# Fitting a nanobody to the helices of RelE3

How can a binder cover greasy side chains while satisfying the charged and polar ones between them? That is the problem posed by this mostly helical site on the putative toxin RelE3 from Crenothrix polyspora. All structures and binding effects here come from computer prediction, not from experiment.

Target: MPQIIYSDQSNRDLARLSEFMAKIEPTLRSRVVITIVNAIERLKIFPEIAKPSQDKKYQHMRELFIPFGAAGYAALYEYQEKTDTILIASIRHVREAGYKLNQ

Starting nanobody: QVQLQESGGGLVQPGGSLRLSCAASGRISGNYAFSWFRQAPGKEREFVAVALRVSGITFYADSVQGRFTVSRDDAKNTVYLQMNSLKPEDTAVYYCAIERLRGGDTFEDYWGQGTQVTVSA

A model of the two together, with the target as the first chain:
Amino acid sequence: MPQIIYSDQSNRDLARLSEFMAKIEPTLRSRVVITIVNAIERLKIFPEIAKPSQDKKYQHMRELFIPFGAAGYAALYEYQEKTDTILIASIRHVREAGYKLNQ
Amino acid sequence: QVQLQESGGGLVQPGGSLRLSCAASGRISGNYAFSWFRQAPGKEREFVAVALRVSGITFYADSVQGRFTVSRDDAKNTVYLQMNSLKPEDTAVYYCAIERLRGGDTFEDYWGQGTQVTVSA
């Protein structure tokens, strides 16, 4: 099974996303993170299930949609076949303008 | 049922260190989070730290970032909170919590009874 590696940016994204939800409802802090991580863990079984990203800068990556309530999150990732590794590059809410990869 | 037992609290001088433990009894399956919260007198309970079992992801409240470290021993179903450079503002009852997703969208929450940490000025 592939190893999943969360980039520094994706860790910051999880903290940001969980804190936003905690301000709405404190119990959602952990629930958001657990939901996202559970969905990402399924990539160990199906590393190429998600569609390629439609962003020209990241066409070599895939975008996993993660349902949550009426909307959801998206994880931008790459499956690196040589090392059998899934790199989680960035995570966003679907209503955000884009990924924070250039920060 | 899951039962949580905190330990390691006590009285410490400013700048000192303490290590809290939270042992879970009972069977816990699936992906879950161990969390630390704290509550000072007259204040609302606040988040301190979280560690996810499966991914190894950890993150912290801004007020403790760089001073507190969460770790876990999965074989013992135990989470630790190493607290360094303690300040009087860290005085609180510290609670351990487990949150997991059961099938579908149902979450289960389990809480410990808390352990007192006192940092005397």

Numbering runs sequentially along each chain, without an antibody scheme. Edits are always in the binder, and each trial is compared with the current lead, initially the starting design.

At the start, the binder's CDR2 loop covers target Y6, L14, V33 and V37. In CDR3, F107 lies against target R31 and I34, while E99 and D109 form salt bridges with that arginine.

## Trial 1: R to F at position 100

What does exchanging a charge for a ring do in CDR3?

Prediction: Binding is essentially unchanged. Either side chain only grazes target I34, so the ring gains little. R100 stays.

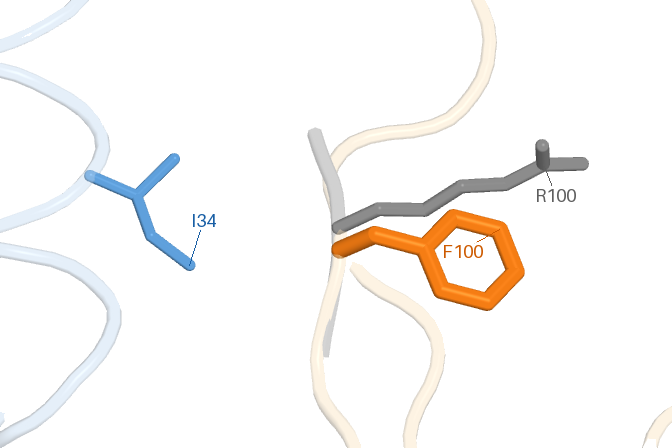
R to F at position 100 near target I34, with the old side chain gray, the new one orange and target residues blue. These views use one predicted model apiece and draw its polar contacts as dashes; only those that persist from model to model count as bonds in the text.

## Trial 2: I to L at position 57

Does the branch point of this CDR2 side chain matter?

Prediction: The variant ranks about level. Leucine keeps target L14 and trades target Y6 for N11, apparently an even exchange. I57 stays.

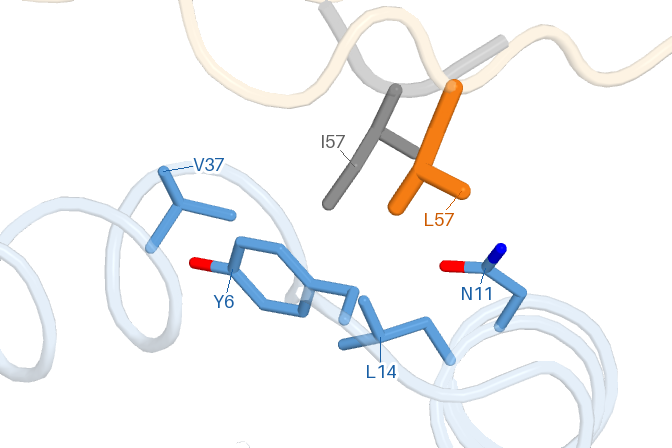
I to L at position 57, with target Y6, N11, L14 and V37.

## Trial 3: F to D at position 107

How does an acid fare in place of this CDR3 ring?

Prediction: It ranks far worse and is dropped. Phenylalanine covers target R31 and I34; with aspartate, no reliable pose emerges. Opposite charge to the arginine seems a poor substitute for broad nonpolar contact.

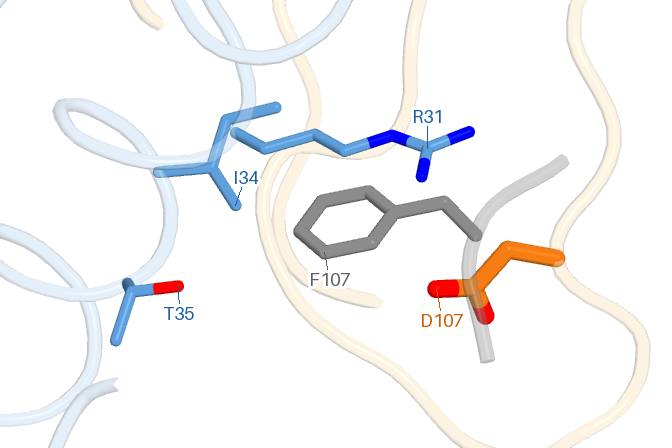
F to D at position 107, overlaid on the earlier pose, with target R31, I34 and T35.

## Trial 4: L to G at position 101

What follows from removing this CDR3 side chain?

Prediction: Modelled binding is reduced, so L101 stays. Leucine brushes target I34 and N38, glycine only I34. So small a loss explains little; glycine may also loosen the loop.

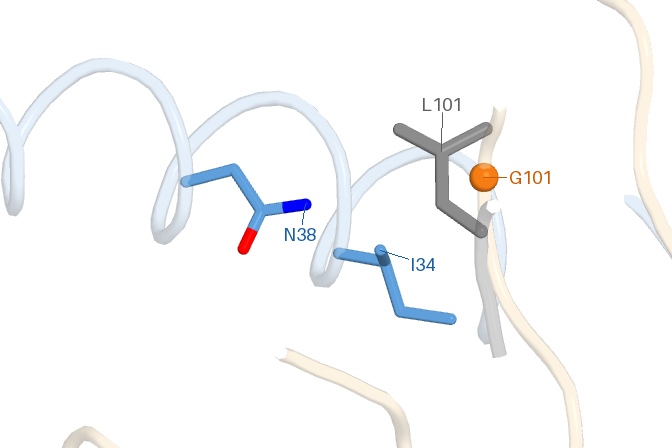
L to G at position 101, with target I34 and N38.

## Trial 5: F to Y at position 59, F to A at position 107

What if one ring gains a hydroxyl and another is removed?

Prediction: The pair ranks far worse and is discarded. In the current lead, F59 in CDR2 meets target A15, S18 and V33, and F107 covers target R31 and I34. The variant cannot be placed confidently. Losing the F107 ring would fit trial 3, but neither edit is isolated.

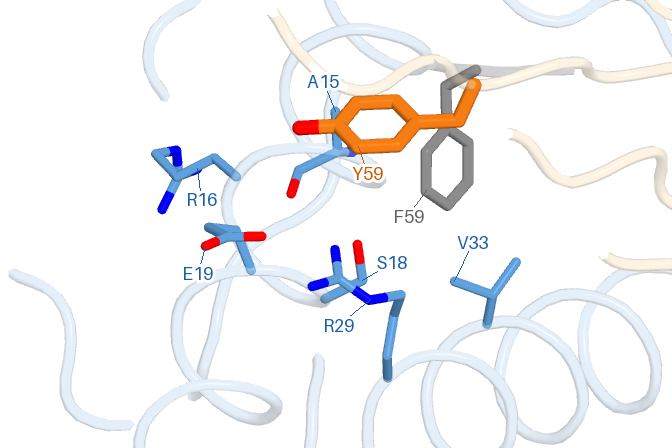
F to Y at position 59, overlaid on the earlier pose, with target A15, S18 and V33.

## Trial 6: S to H at position 35

How does a larger polar residue suit this CDR1 position?

Prediction: The modelled interface deteriorates, and S35 stays. Histidine presses on target S30, which serine barely reaches, and binder E99 gains packing against target R31. The added contact may reflect crowding.

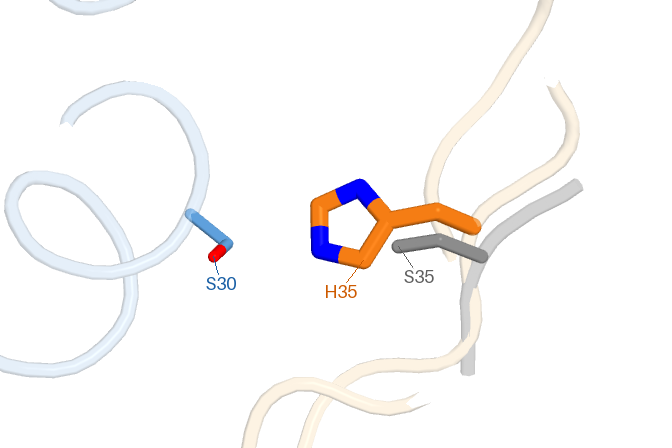
S to H at position 35, with target S30.

## Trial 7: S to Y at position 35

What about tyrosine in the same place?

Prediction: It ranks far worse and is rejected. Serine's light touch on target S30 gives way to an uncertain pose, suggesting too little room for the ring.

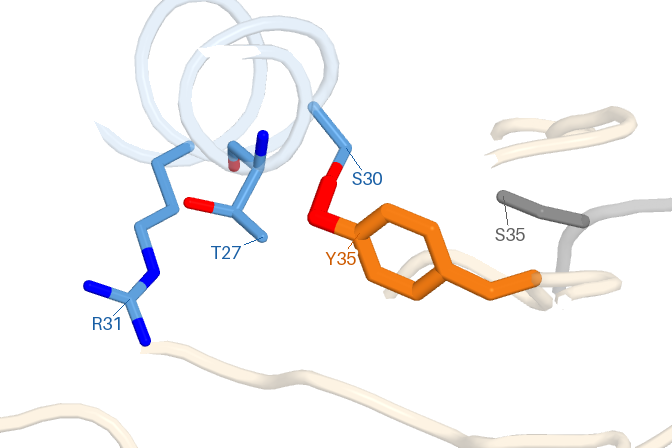
S to Y at position 35, with target T27, S30 and R31.

## Trial 8: N to M at position 31

What does a flexible, nonpolar chain do here in CDR1?

Prediction: Predicted affinity increases, and this becomes the current lead. Asparagine skims target I34, V37 and N38, whereas methionine settles against all three; binder L101 also closes on target I34. The longer chain plausibly covers greasy surface that the amide leaves exposed.

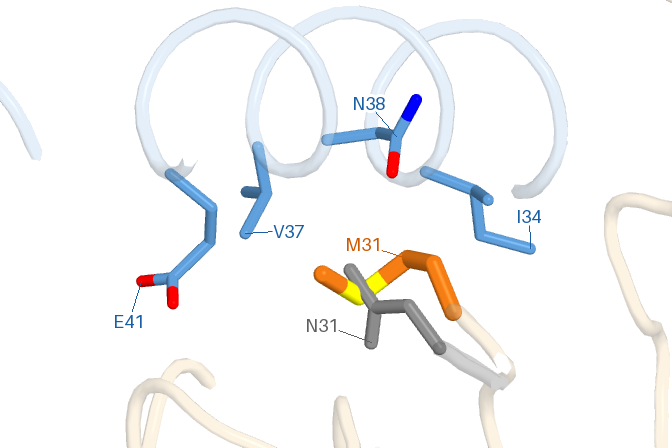
N to M at position 31, with target I34, V37 and N38.

## Trial 9: M to N at position 31, V to S at position 54

What happens with two smaller, polar residues?

Prediction: The pair is predicted to weaken binding and is dropped. N31 merely grazes target N38, and S54 in CDR2 loses valine's packing on target E41, though some contacts form elsewhere. Undoing trial 8 probably contributes; serine's share is unknown.

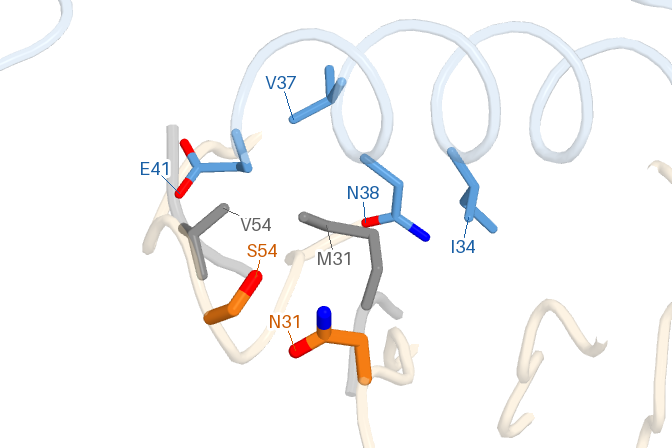
M to N at position 31 and V to S at position 54, with target I34, V37, N38 and E41.

## Trial 10: I to F at position 57

How does an aromatic ring compare with isoleucine?

Prediction: Predicted binding is improved, giving a new lead. Isoleucine touches target Y6 and L14; phenylalanine spans Y6, V33 and V37, a hydrophobic patch that seems to suit a broad ring. The pose shifts, bringing binder F37, F47 and V50 onto target T27, S30 and I34, respectively. Binder M31 loses target I34 and V37, and binder L52 loses target V33.

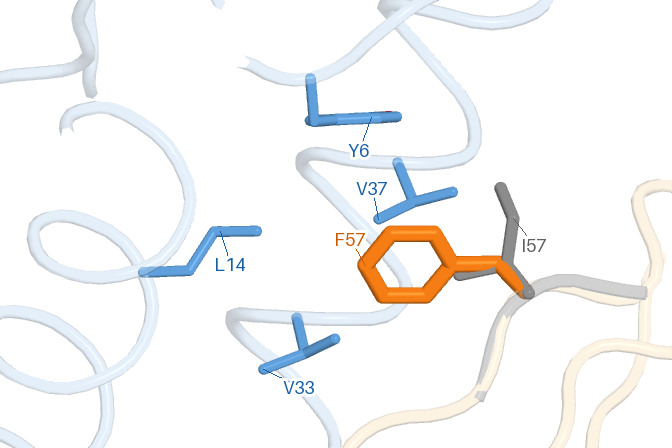
I to F at position 57, with the old binder overlaid on the new pose, beside target Y6, L14, V33 and V37.

## Trial 11: S to H at position 55, F to M at position 57

What does moving the ring along CDR2 do?

Prediction: The variant ranks worse and is set aside. H55 turns serine's contact with target E41 into a hydrogen bond and reaches target I4 and Y6. M57 touches target Y6 and L14 but misses V33 and V37. The pose moves, shedding the contacts that binder F37, F47 and V50 gained in trial 10. These losses may outweigh the gains.

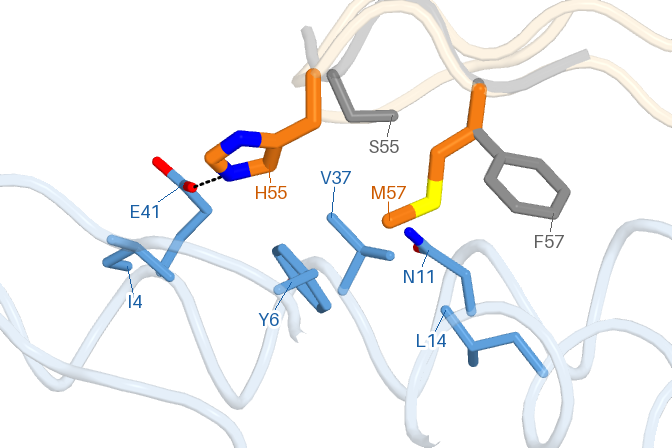
S to H at position 55 and F to M at position 57, with the old binder overlaid on the new pose, beside target I4, Y6, L14 and E41.

## Trial 12: D to Y at position 109

How does tyrosine compare with this CDR3 acid?

Prediction: It ranks far worse, so D109 stays. Tyrosine lies against target R31 and hydrogen-bonds to it, but the salt bridge is gone and the pose shifts. The arginine appears to need a charged partner here.

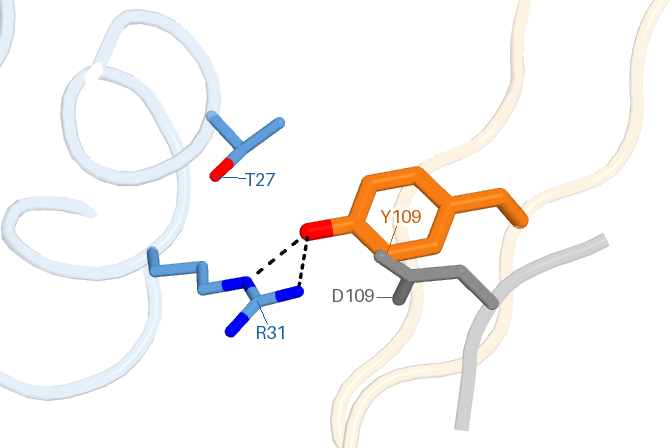
D to Y at position 109, with target T27 and R31.

## Trial 13: S to Q at position 35, S to H at position 55

What comes of enlarging both serines?

Prediction: Modelled binding is reduced, and both serines stay. Q35 still only brushes target S30, while H55 swaps target E41 for Y6. The pose changes, again costing the contacts from trial 10. Either edit could be responsible.

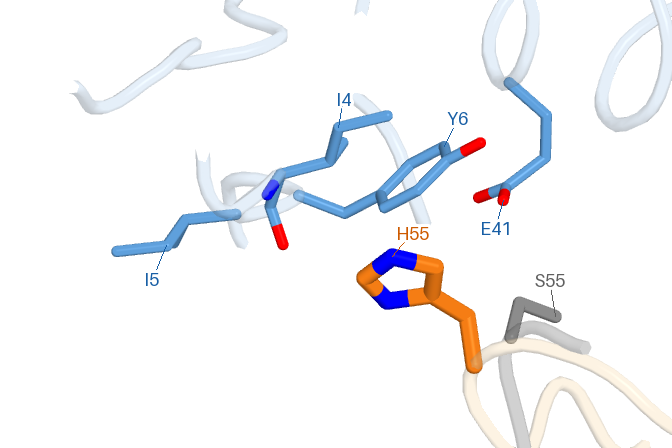
S to H at position 55, with the old binder overlaid on the new pose, beside target Y6 and E41.

## Trial 14: A to D at position 33

What does a charge do at this CDR1 position?

Prediction: Binding is about unchanged, and A33 stays. Aspartate touches target I34 as alanine does, with minor rearrangements nearby. The contacts do not explain why a charge is tolerated beside this nonpolar residue.

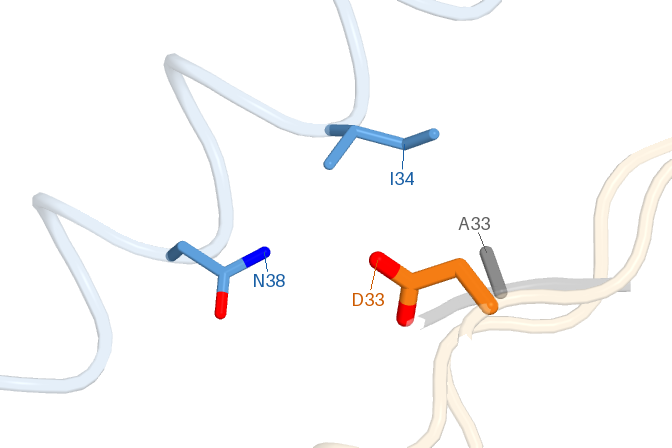
A to D at position 33, with target I34 and N38.

## Trial 15: S to L at position 35, F to W at position 59

How do two bulkier, nonpolar residues fare?

Prediction: The modelled interface deteriorates sharply, and the pair is dropped. L35 hardly meets target S30, like serine. F59 covers target L14, A15 and V33, but tryptophan keeps only A15, and the pose shifts. Bulk at either position may displace the binder.

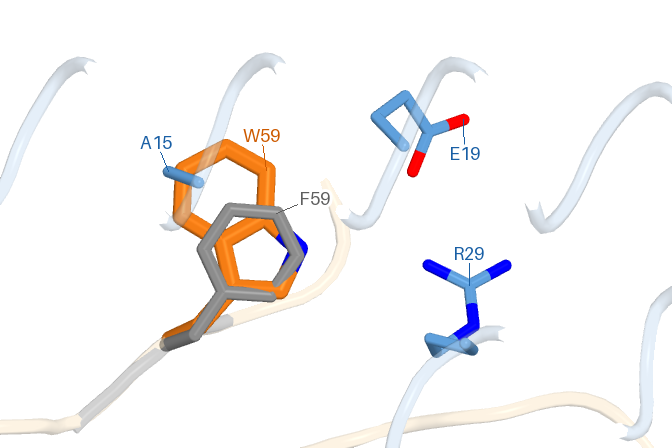
F to W at position 59, with the old binder overlaid on the new pose, beside target A15, E19 and R29.

## Trial 16: A to D at position 33, D to P at position 105

What if a CDR3 proline accompanies the aspartate?

Prediction: The pair ranks about the same and is not kept. D33 retains target I34. Proline gives up D105's packing on target F68 and its hydrogen bond to the target G69 backbone, suggesting these loop contacts matter little.

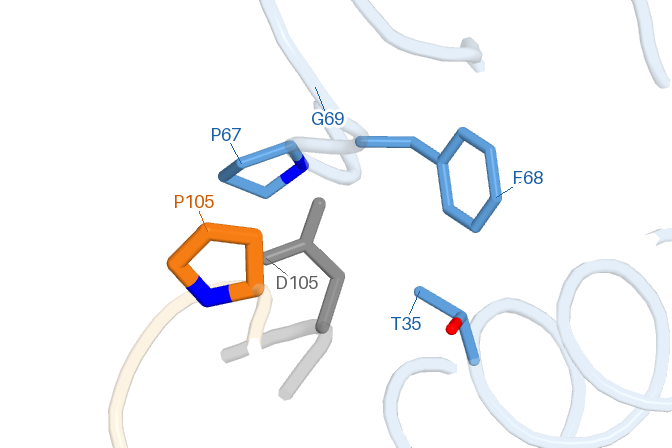
D to P at position 105, with target F68 and G69.

## Trial 17: L to I at position 52, V to T at position 54

What do two similarly sized replacements in CDR2 do?

Prediction: They are predicted to strengthen binding, and both enter the current lead. I52 meets target I34 and V37 just as leucine does, and neither residue at position 54 makes lasting contact. The contacts leave the gain unexplained, and neither edit can be credited alone.

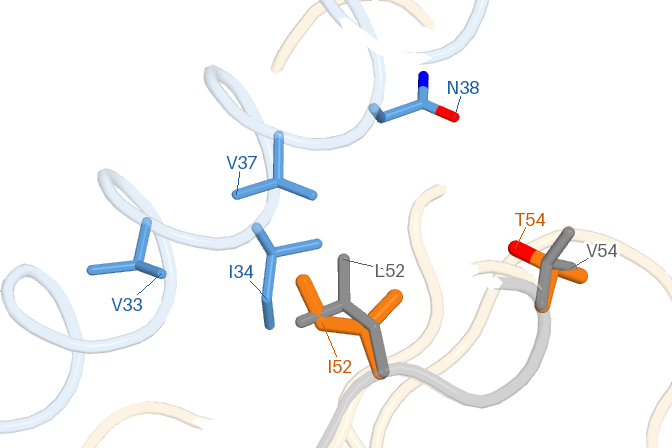
L to I at position 52 and V to T at position 54, with target V33, I34, V37 and N38.

## Trial 18: A to D at position 33, D to Y at position 109

How does the current lead respond when one aspartate is added and another removed?

Prediction: Predicted affinity decreases steeply, and neither edit is kept. D33 still touches target I34, but Y109 lies against target T27, and both binder salt bridges to target R31, from E99 and D109, vanish. Trials 12 and 14 point to the tyrosine as the likely cause.

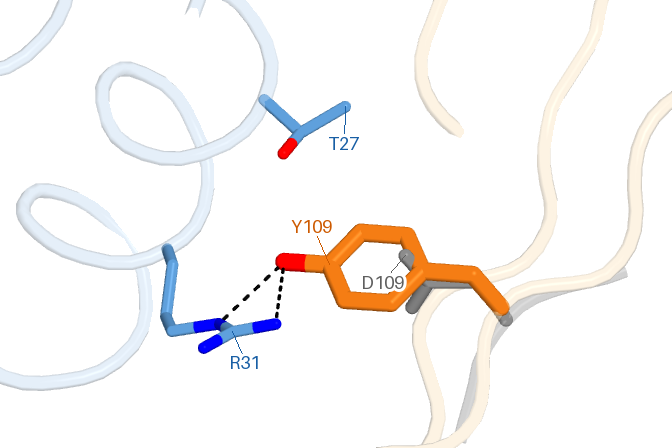
D to Y at position 109, with target T27 and R31.

## Trial 19: G to A at position 104

Does an added methyl group in CDR3 matter?

Prediction: Binding is effectively unchanged, so G104 stays. Both residues barely reach target T35, leaving the methyl little to cover.

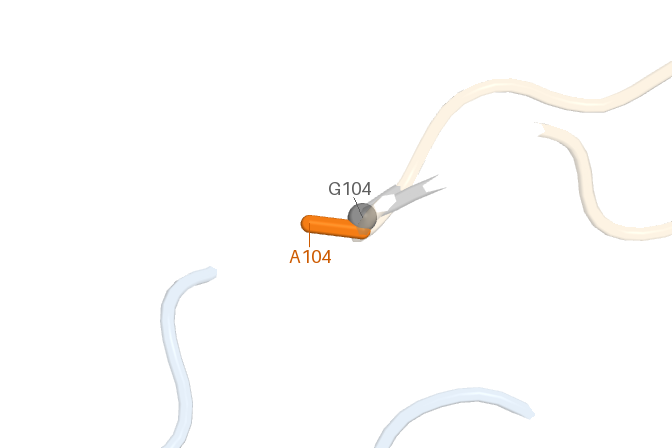
G to A at position 104, with no target residue close enough to draw.

## The final design

The best design comes from trial 17 and ranks far better than the start, with a confidently predicted interface. It carries N to M at position 31, L to I at position 52, V to T at position 54 and I to F at position 57.

Final nanobody: QVQLQESGGGLVQPGGSLRLSCAASGRISGMYAFSWFRQAPGKEREFVAVAIRTSGFTFYADSVQGRFTVSRDDAKNTVYLQMNSLKPEDTAVYYCAIERLRGGDTFEDYWGQGTQVTVSA

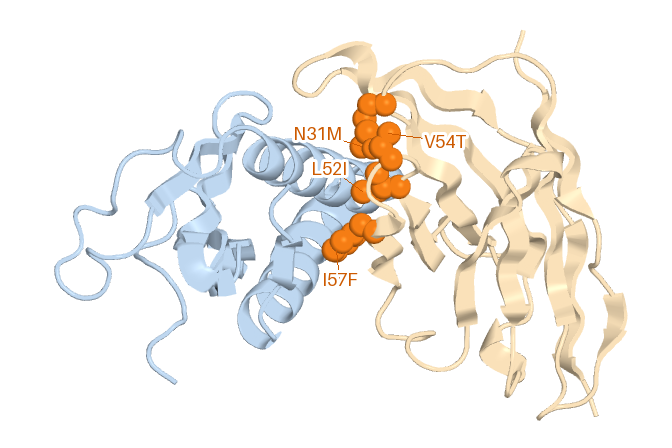
The final complex, with the target pale blue, the binder pale orange and side chains that differ from the start as orange spheres.

## What this target wants

The predictions favor nonpolar cover for target Y6, L14, V33, I34 and V37, supplied by phenylalanines at binder positions 57 and 59 and an aliphatic residue at 52. Methionine is preferred over asparagine at binder position 31, though it finally rests only on target N38. Around target R31, they favor binder F107 for packing and the acids E99 and D109 for salt bridges.

They also favor keeping binder S35 small and retaining L101. Bulk at position 35, loss of the ring at 107 and tyrosine at 109 are the clearest things to avoid, while the edits tried at binder positions 100, 104 and 105 make little predicted difference.